# Fitting a nanobody to a head-tail adaptor

How does a binder hold a surface that mixes greasy side chains, exposed backbone and charges? This site on the head-tail adaptor of Palleronia aestuarii calls for covering nonpolar patches without stranding polar groups away from water.

Target: MKNVRLTRPLILERADRLPDGAGGFSETWEALGVLWADVAPRAGRQMAAPVATVSQMSYRIMVRGAPQSSPQRPVPGQRFRDGARVFHIRAVTEAAPLAHFLICFCDEEVAA

Starting nanobody: EVQLVESGGGLVQAGGSLRLSCVASGIDLRDNPMAWYRQPPGNERDWVATIAGDETYYADSVKGRFTVSRDNAKNTLYLQMNSLEPEDTATYYCWDQDAGIWGQGTLVTVSS

Predicted structure:
Amino acid sequence: MKNVRLTRPLILERADRLPDGAGGFSETWEALGVLWADVAPRAGRQMAAPVATVSQMSYRIMVRGAPQSSPQRPVPGQRFRDGARVFHIRAVTEAAPLAHFLICFCDEEVAA
Amino acid sequence: EVQLVESGGGLVQAGGSLRLSCVASGIDLRDNPMAWYRQPPGNERDWVATIAGDETYYADSVKGRFTVSRDNAKNTLYLQMNSLEPEDTATYYCWDQDAGIWGQGTLVTVSS
Repeated sequence: MKNVRLTRPLILERADRLPDGAGGFSETWEALGVLWADVAPRAGRQMAAPVATVSQMSYRIMVRGAPQSSPQRPVPGQRFRDGARVFHIRAVTEAAPLAHFLICFCDEEVAA
Repeated sequence: EVQLVESGGGLVQAGGSLRLSCVASGIDLRDNPMAWYRQPPGNERDWVATIAGDETYYADSVKGRFTVSRDNAKNTLYLQMNSLEPEDTATYYCWDQDAGIWGQGTLVTVSS
């Protein structure tokens, strides 16, 4: 039996956009809290791009569920941060309604 | 039954200090991830700090000025707030991340 292990602390972040004084915006990220997660690459996926067009790995990140009103409920468009590693959240679903877990489908950003 | 009770809020001049307390019953704080959030008037609750085991995490806006700690003998979580600014005015809430339980809040008003 596979046990979910929520042992890895990740910072949940929301994007804020601020004008940069040149007619554009600079994006900053606001931390919403710390979530403990099970971080796994997606099983069976093959990335076969020798050029930089596939610079991201897909991840399944599981966290404890939270009510819709929770300040720490992940939504698409937010990201997880683990030091220099960044995981953009693309979709969120409930893993098991009675267990109250959320599965976050993420793409890891390659540091510039 | 888990209960969290905050205290220590009040009116303080800019540049001053306060220490907030959160007394827990029905749980052992030693192992639980616990957090402080604050809700400025007319705004959403913002993350302030998290403590889990010996690890502490802080929002950028309070880093270096606030310190989260706990006293296991008193089952009490603390938030030491130094160099207070008017922007720190908010109701401060203690939060048990695993149980999803909030305290009632304690109001901090920082006057200029």

The outcomes and structures here come from computation, and none has been measured. Numbering is sequential along each chain, with no antibody scheme. Target residues are marked as such; all others are the binder's.

At the start, Pro33, Trp47, Thr50, Ala52 and Tyr57 cover the target's strands around Val34 and Trp36. Tyr37, Trp95 and Trp102 meet the target loop bearing Pro71 and Gln72, while Glu44 and Asp98 form salt bridges with target Arg14 and Arg64, respectively. Each trial modifies the current lead, initially this design, and is judged against it.

## Around the target's Val34 and Trp36

Q: What happens with valine in place of Ala52 and leucine in place of Tyr57?

A: Predicted affinity falls sharply. Ala52 rests on target Trp36 and Tyr57 on target Val34, but the variant has no reliable placement. Crowding at 52 or losing the ring at 57 could be responsible.

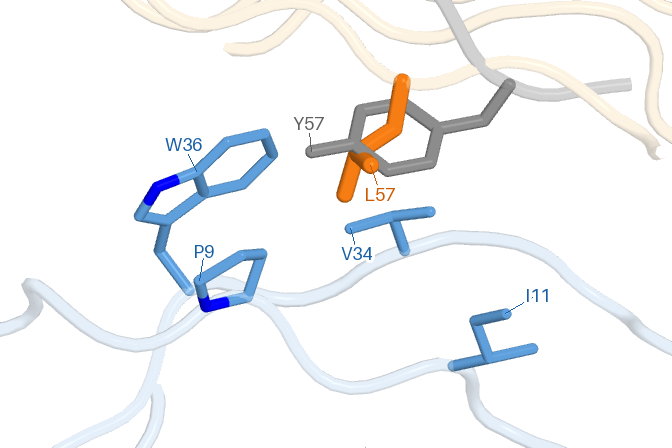
Leucine in place of Tyr57 near target Pro9, Val34 and Trp36, with the old side chain gray, the new one orange and target residues blue. Dashes in these pictures mark polar contacts in a single prediction; a bond that most other predictions lack is treated as absent in the text.

Q: How about histidine in place of Tyr57, alone?

A: The modelled interaction gets weaker. Histidine keeps the contact with target Val34 and also touches target Pro9 and Trp36, so touching more residues need not help. Its smaller ring may cover this nonpolar patch less well.

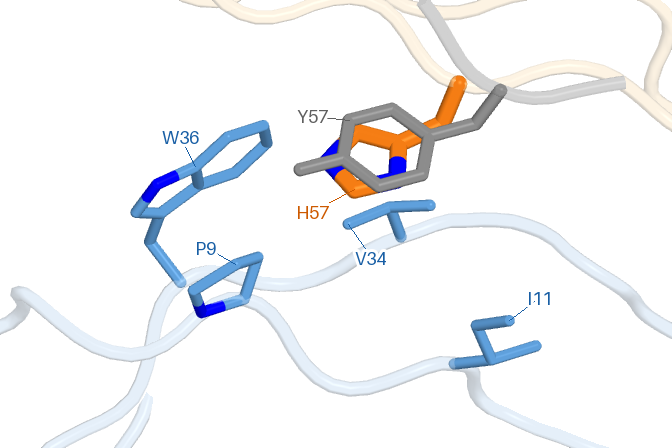
Histidine in place of Tyr57, with target Pro9, Val34 and Trp36.

Q: What about lysine in place of Thr50 and tyrosine in place of Asp98?

A: The pair is predicted to be strongly deleterious, and the binder's position becomes uncertain. Lysine puts a charge where threonine meets target Val34 and Trp36, while tyrosine cannot keep the salt bridge to target Arg64. Either could be costly.

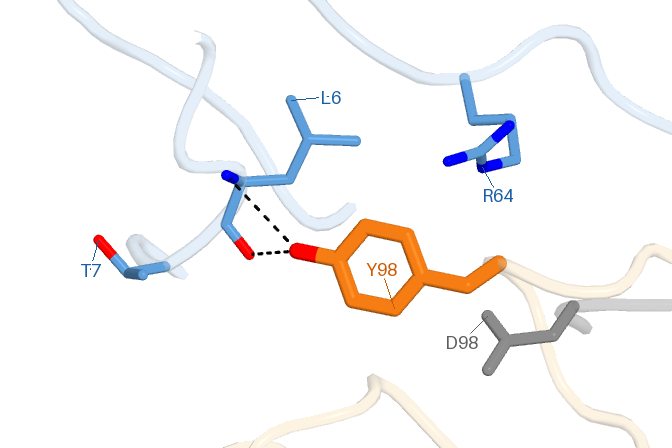
Tyrosine in place of Asp98, with target Leu6, Thr7 and Arg64.

Q: And methionine in place of Thr50?

A: The modelled interaction gets much weaker, with no dependable arrangement of the complex. Methionine is nonpolar like target Val34 and Trp36, yet compact threonine apparently fits against them better.

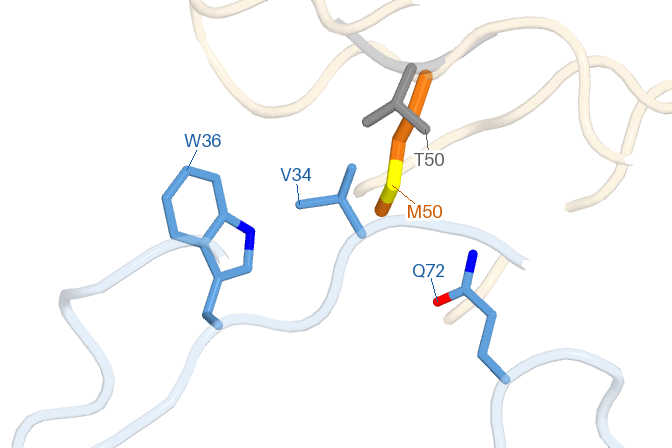
Methionine in place of Thr50, with target Val34, Trp36 and Gln72.

Q: What does phenylalanine in place of Tyr57 do?

A: Predicted affinity falls steeply. The ring still lies against target Val34 and also meets target Pro9 and Trp36, so the contacts do not explain the loss. The missing hydroxyl seems to matter, though no hydrogen bond from it is seen.

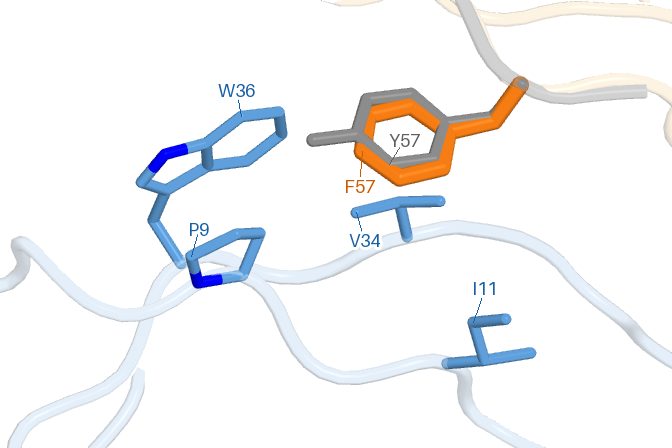
Phenylalanine in place of Tyr57, with target Pro9, Val34 and Trp36.

Q: What follows from glutamate in place of Pro33 and arginine in place of Tyr57?

A: A large fall in predicted affinity follows, and the variant cannot be placed with confidence. Rings touching target Trp36 and Val34 give way to flexible, charged side chains, probably poor partners for that surface.

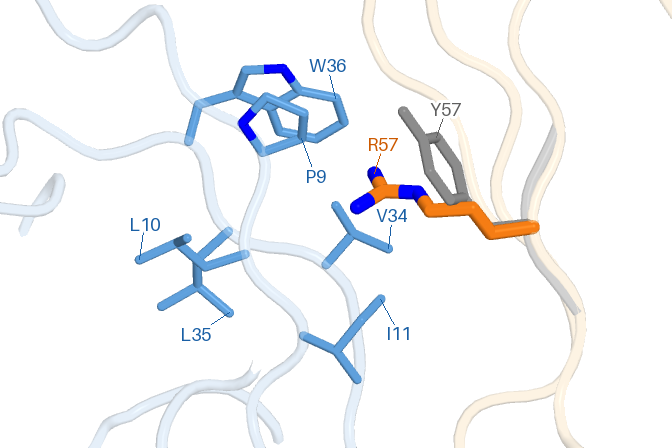
Arginine in place of Tyr57, laid onto the earlier design's pose, with target Pro9, Val34 and Trp36.

## The CDR1 and CDR3 loops

Q: How does the binder fare with histidine in place of Asn32 and serine in place of Gly100?

A: The modelled interaction gets stronger, and this becomes the current lead. Position 32 has no consistent target contact either way, whereas serine reaches target Pro67, which glycine does not. That contact may help, but the two mutations are not tested separately.

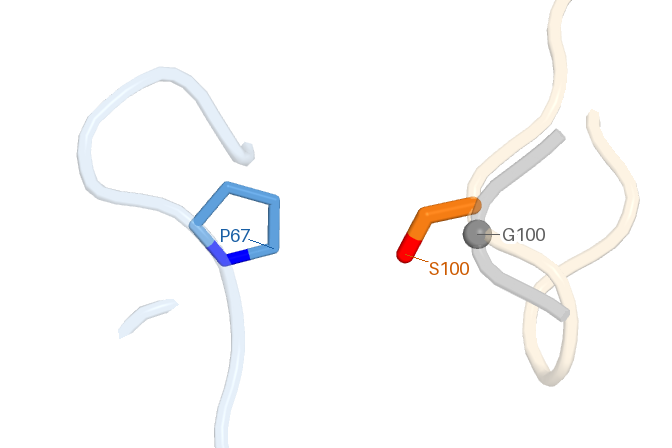
Serine in place of Gly100, with target Pro67.

Q: What about leucine in place of Ala99?

A: Predicted affinity rises, so Leu99 is carried forward. Neither side chain touches the target consistently, leaving the gain unexplained by contacts. An effect on the shape of CDR3 is one possibility.

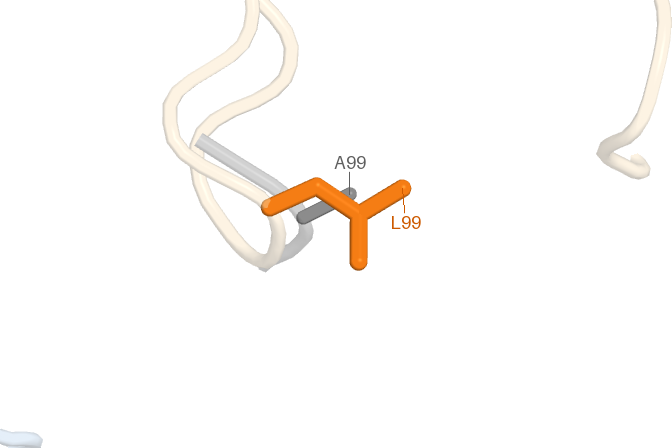
Leucine in place of Ala99, with no target residue near enough to draw.

## CDR2 and CDR3 across the site

Q: What comes of tyrosine in place of Thr50?

A: It is predicted to be deleterious. Tyrosine keeps contact with target Val34 and hydrogen-bonds to target Trp36 instead of packing against it. However, Pro33 and Tyr57, which both touch that tryptophan in the current lead, lose hold of it. The new bond seems to come at its neighbours' expense.

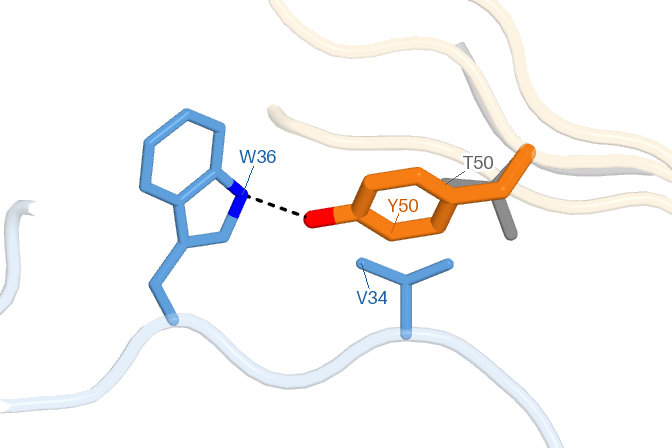
Tyrosine in place of Thr50, with target Val34 and Trp36.

Q: How do valine in place of Trp95 and isoleucine in place of Asp98 fare?

A: Together they are predicted to be neutral, and the current lead stays. Tryptophan covers target Pro71 and Gln72, while valine only grazes the glutamine, though Tyr37 and Gln97 gain packing against it. Isoleucine leans on target Arg64, which Asp98 hardly reaches in this lead. Losses and gains may cancel.

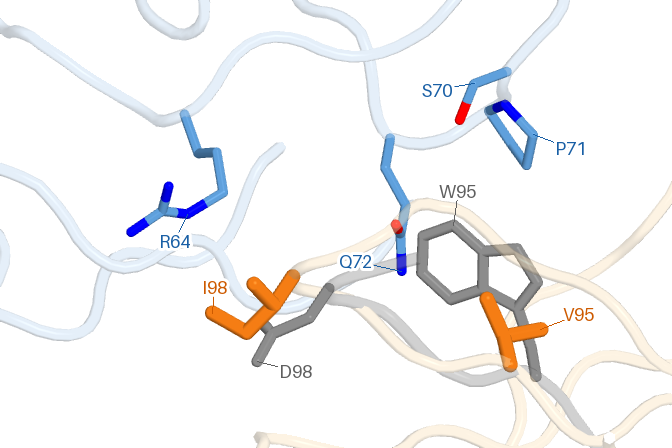
Valine in place of Trp95 and isoleucine in place of Asp98, with target Arg64, Pro71 and Gln72.

Q: What happens with leucine in place of Thr50 and histidine in place of Ala52?

A: Predicted affinity falls markedly. Position 50 still meets target Val34 and Trp36, and position 52 still meets that tryptophan. The unchanged partners offer no explanation, although the larger side chains may fit less comfortably.

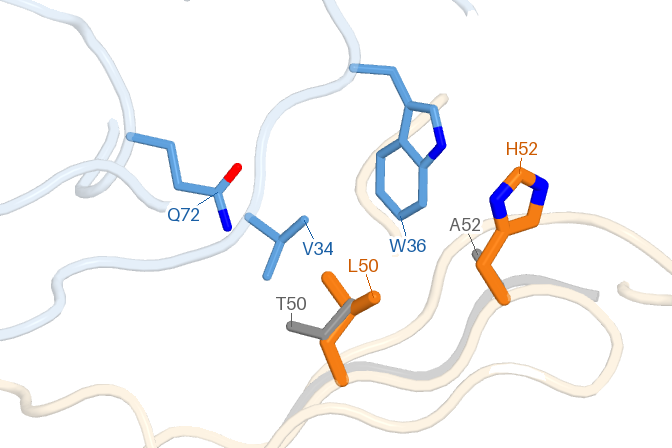
Leucine in place of Thr50 and histidine in place of Ala52, with target Val34 and Trp36.

Q: And valine in place of Tyr57, with proline in place of Asp98?

A: The modelled interaction gets far weaker. Tyr57 now spans target Pro9, Val34 and Trp36, but valine reaches only Val34. Pro33 also loses target Trp36, and Pro98 lacks even aspartate's faint contact with target Arg64. Reduced coverage is a plausible cause, as is a constrained CDR3 backbone.

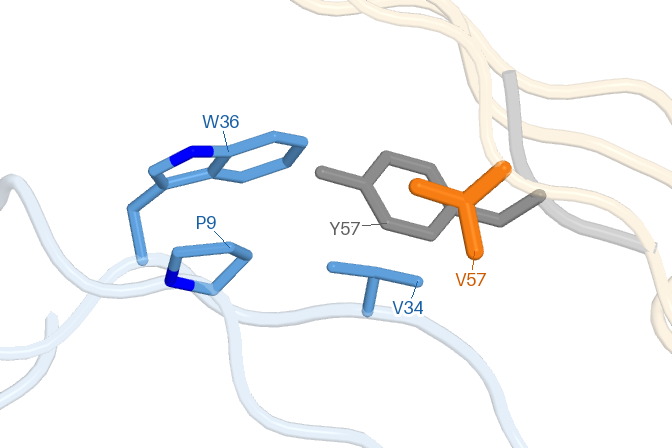
Valine in place of Tyr57, with target Pro9, Val34 and Trp36.

## The target's loops and neighbouring strands

Q: What do leucine in place of Trp95 and phenylalanine in place of Ser100 do?

A: The pair is predicted to be beneficial and joins the current lead. Leucine keeps target Gln72 but gives up target Pro71. Where serine touches only target Pro67, phenylalanine lies along the target from Arg64 through Gly65 and Ala66 to Pro67. Gln97 and Asp98 also gain packing on target Gln72 and Arg64, respectively. The ring's broad coverage is an appealing explanation, but neither mutation is isolated.

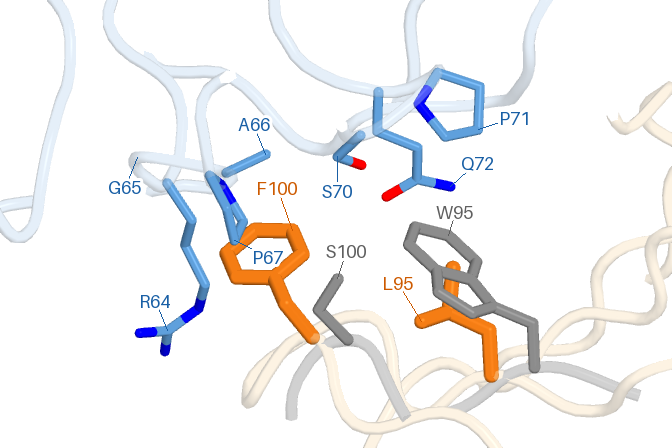
Phenylalanine in place of Ser100 and leucine in place of Trp95, with target Arg64, Pro67, Pro71 and Gln72.

Q: What about asparagine in place of Tyr57 and phenylalanine in place of Leu95?

A: Predicted affinity drops a long way, and no trustworthy pose emerges. Small, polar asparagine probably cannot replace tyrosine over target Pro9, Val34 and Trp36. The effect of exchanging leucine for a ring beside target Gln72 cannot be separated out.

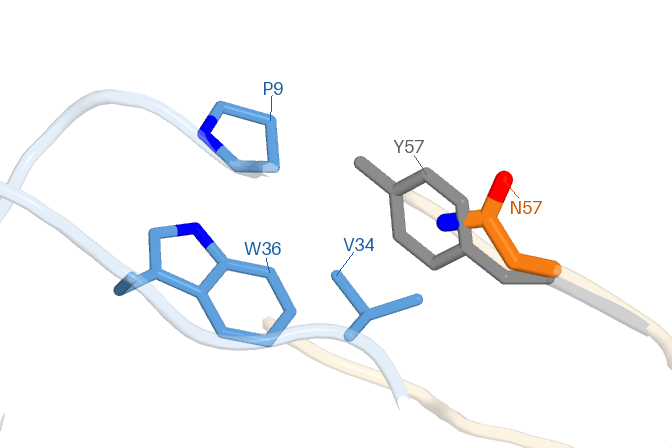
Asparagine in place of Tyr57, laid onto the earlier design's pose, with target Pro9, Val34 and Trp36.

Q: How about isoleucine in place of Thr50 and tryptophan in place of Phe100?

A: These are predicted to be highly deleterious, leaving the docking uncertain. Isoleucine removes the hydroxyl and adds bulk beside target Val34 and Trp36, while tryptophan enlarges the ring beside target Pro67. Since other replacements of Thr50 also fare poorly, tryptophan cannot be singled out.

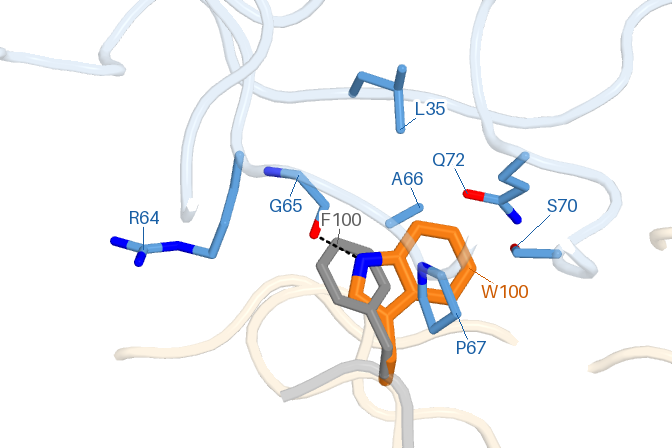
Tryptophan in place of Phe100, with target Arg64, Gly65, Ala66 and Pro67.

Q: What results from leucine in place of Tyr57 and tyrosine in place of Phe100?

A: The modelled interaction gets much weaker. Tyr100 retains phenylalanine's contacts and adds a hydrogen bond to the backbone of target Arg64. But Leu57 keeps only target Val34, losing Pro9 and Trp36, while Leu95 and Asp98 stop packing on target Gln72 and Arg64. Earlier trials make position 57 the likelier cause, without proving it.

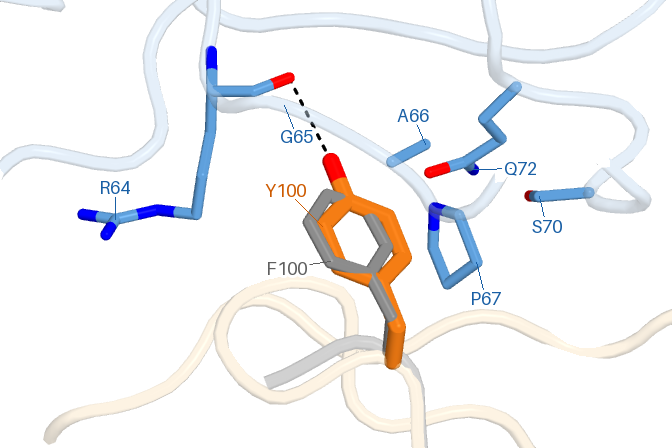
Tyrosine in place of Phe100, with target Arg64, Gly65, Ala66 and Pro67.

## The whole interface

The best design carries His32, Leu95, Leu99 and Phe100. Its predicted affinity is far above the starting design's, and its interface is confidently modelled.

Final nanobody: EVQLVESGGGLVQAGGSLRLSCVASGIDLRDHPMAWYRQPPGNERDWVATIAGDETYYADSVKGRFTVSRDNAKNTLYLQMNSLEPEDTATYYCLDQDLFIWGQGTLVTVSS

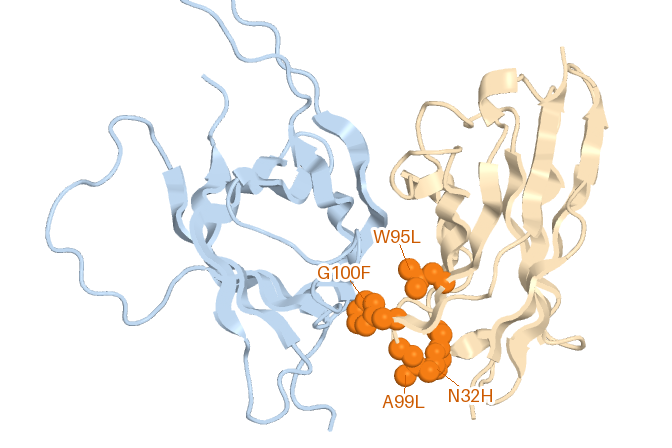
The final complex, with the target pale blue, the binder pale orange and side chains that differ from the start as orange spheres.

Over target Val34 and Trp36, the predictions favor tyrosine at 57, compact threonine at 50, and keeping Ala52 and Pro33, although those last two change only in pairs. Along the target's Arg64 to Pro67, they favor phenylalanine at 100, accompanied by leucine at 95 beside target Gln72. Leucine at 99 is favored without any steady contact.

Other anchors remain untested. Trp47 covers the target strand, Trp102 meets target Pro71, and Glu44 pairs with target Arg14. Tyr37 and Gln97 hydrogen-bond to the target's backbone and its Gln72. Asp98 pairs with target Arg64, though that charge may be dispensable.

The predictions argue against replacing Tyr57, even with a similar ring, and against adding bulk or charge at 50, 52 or 33. They favor preserving the fit on the strands while extending CDR3 contact along the neighbouring loop.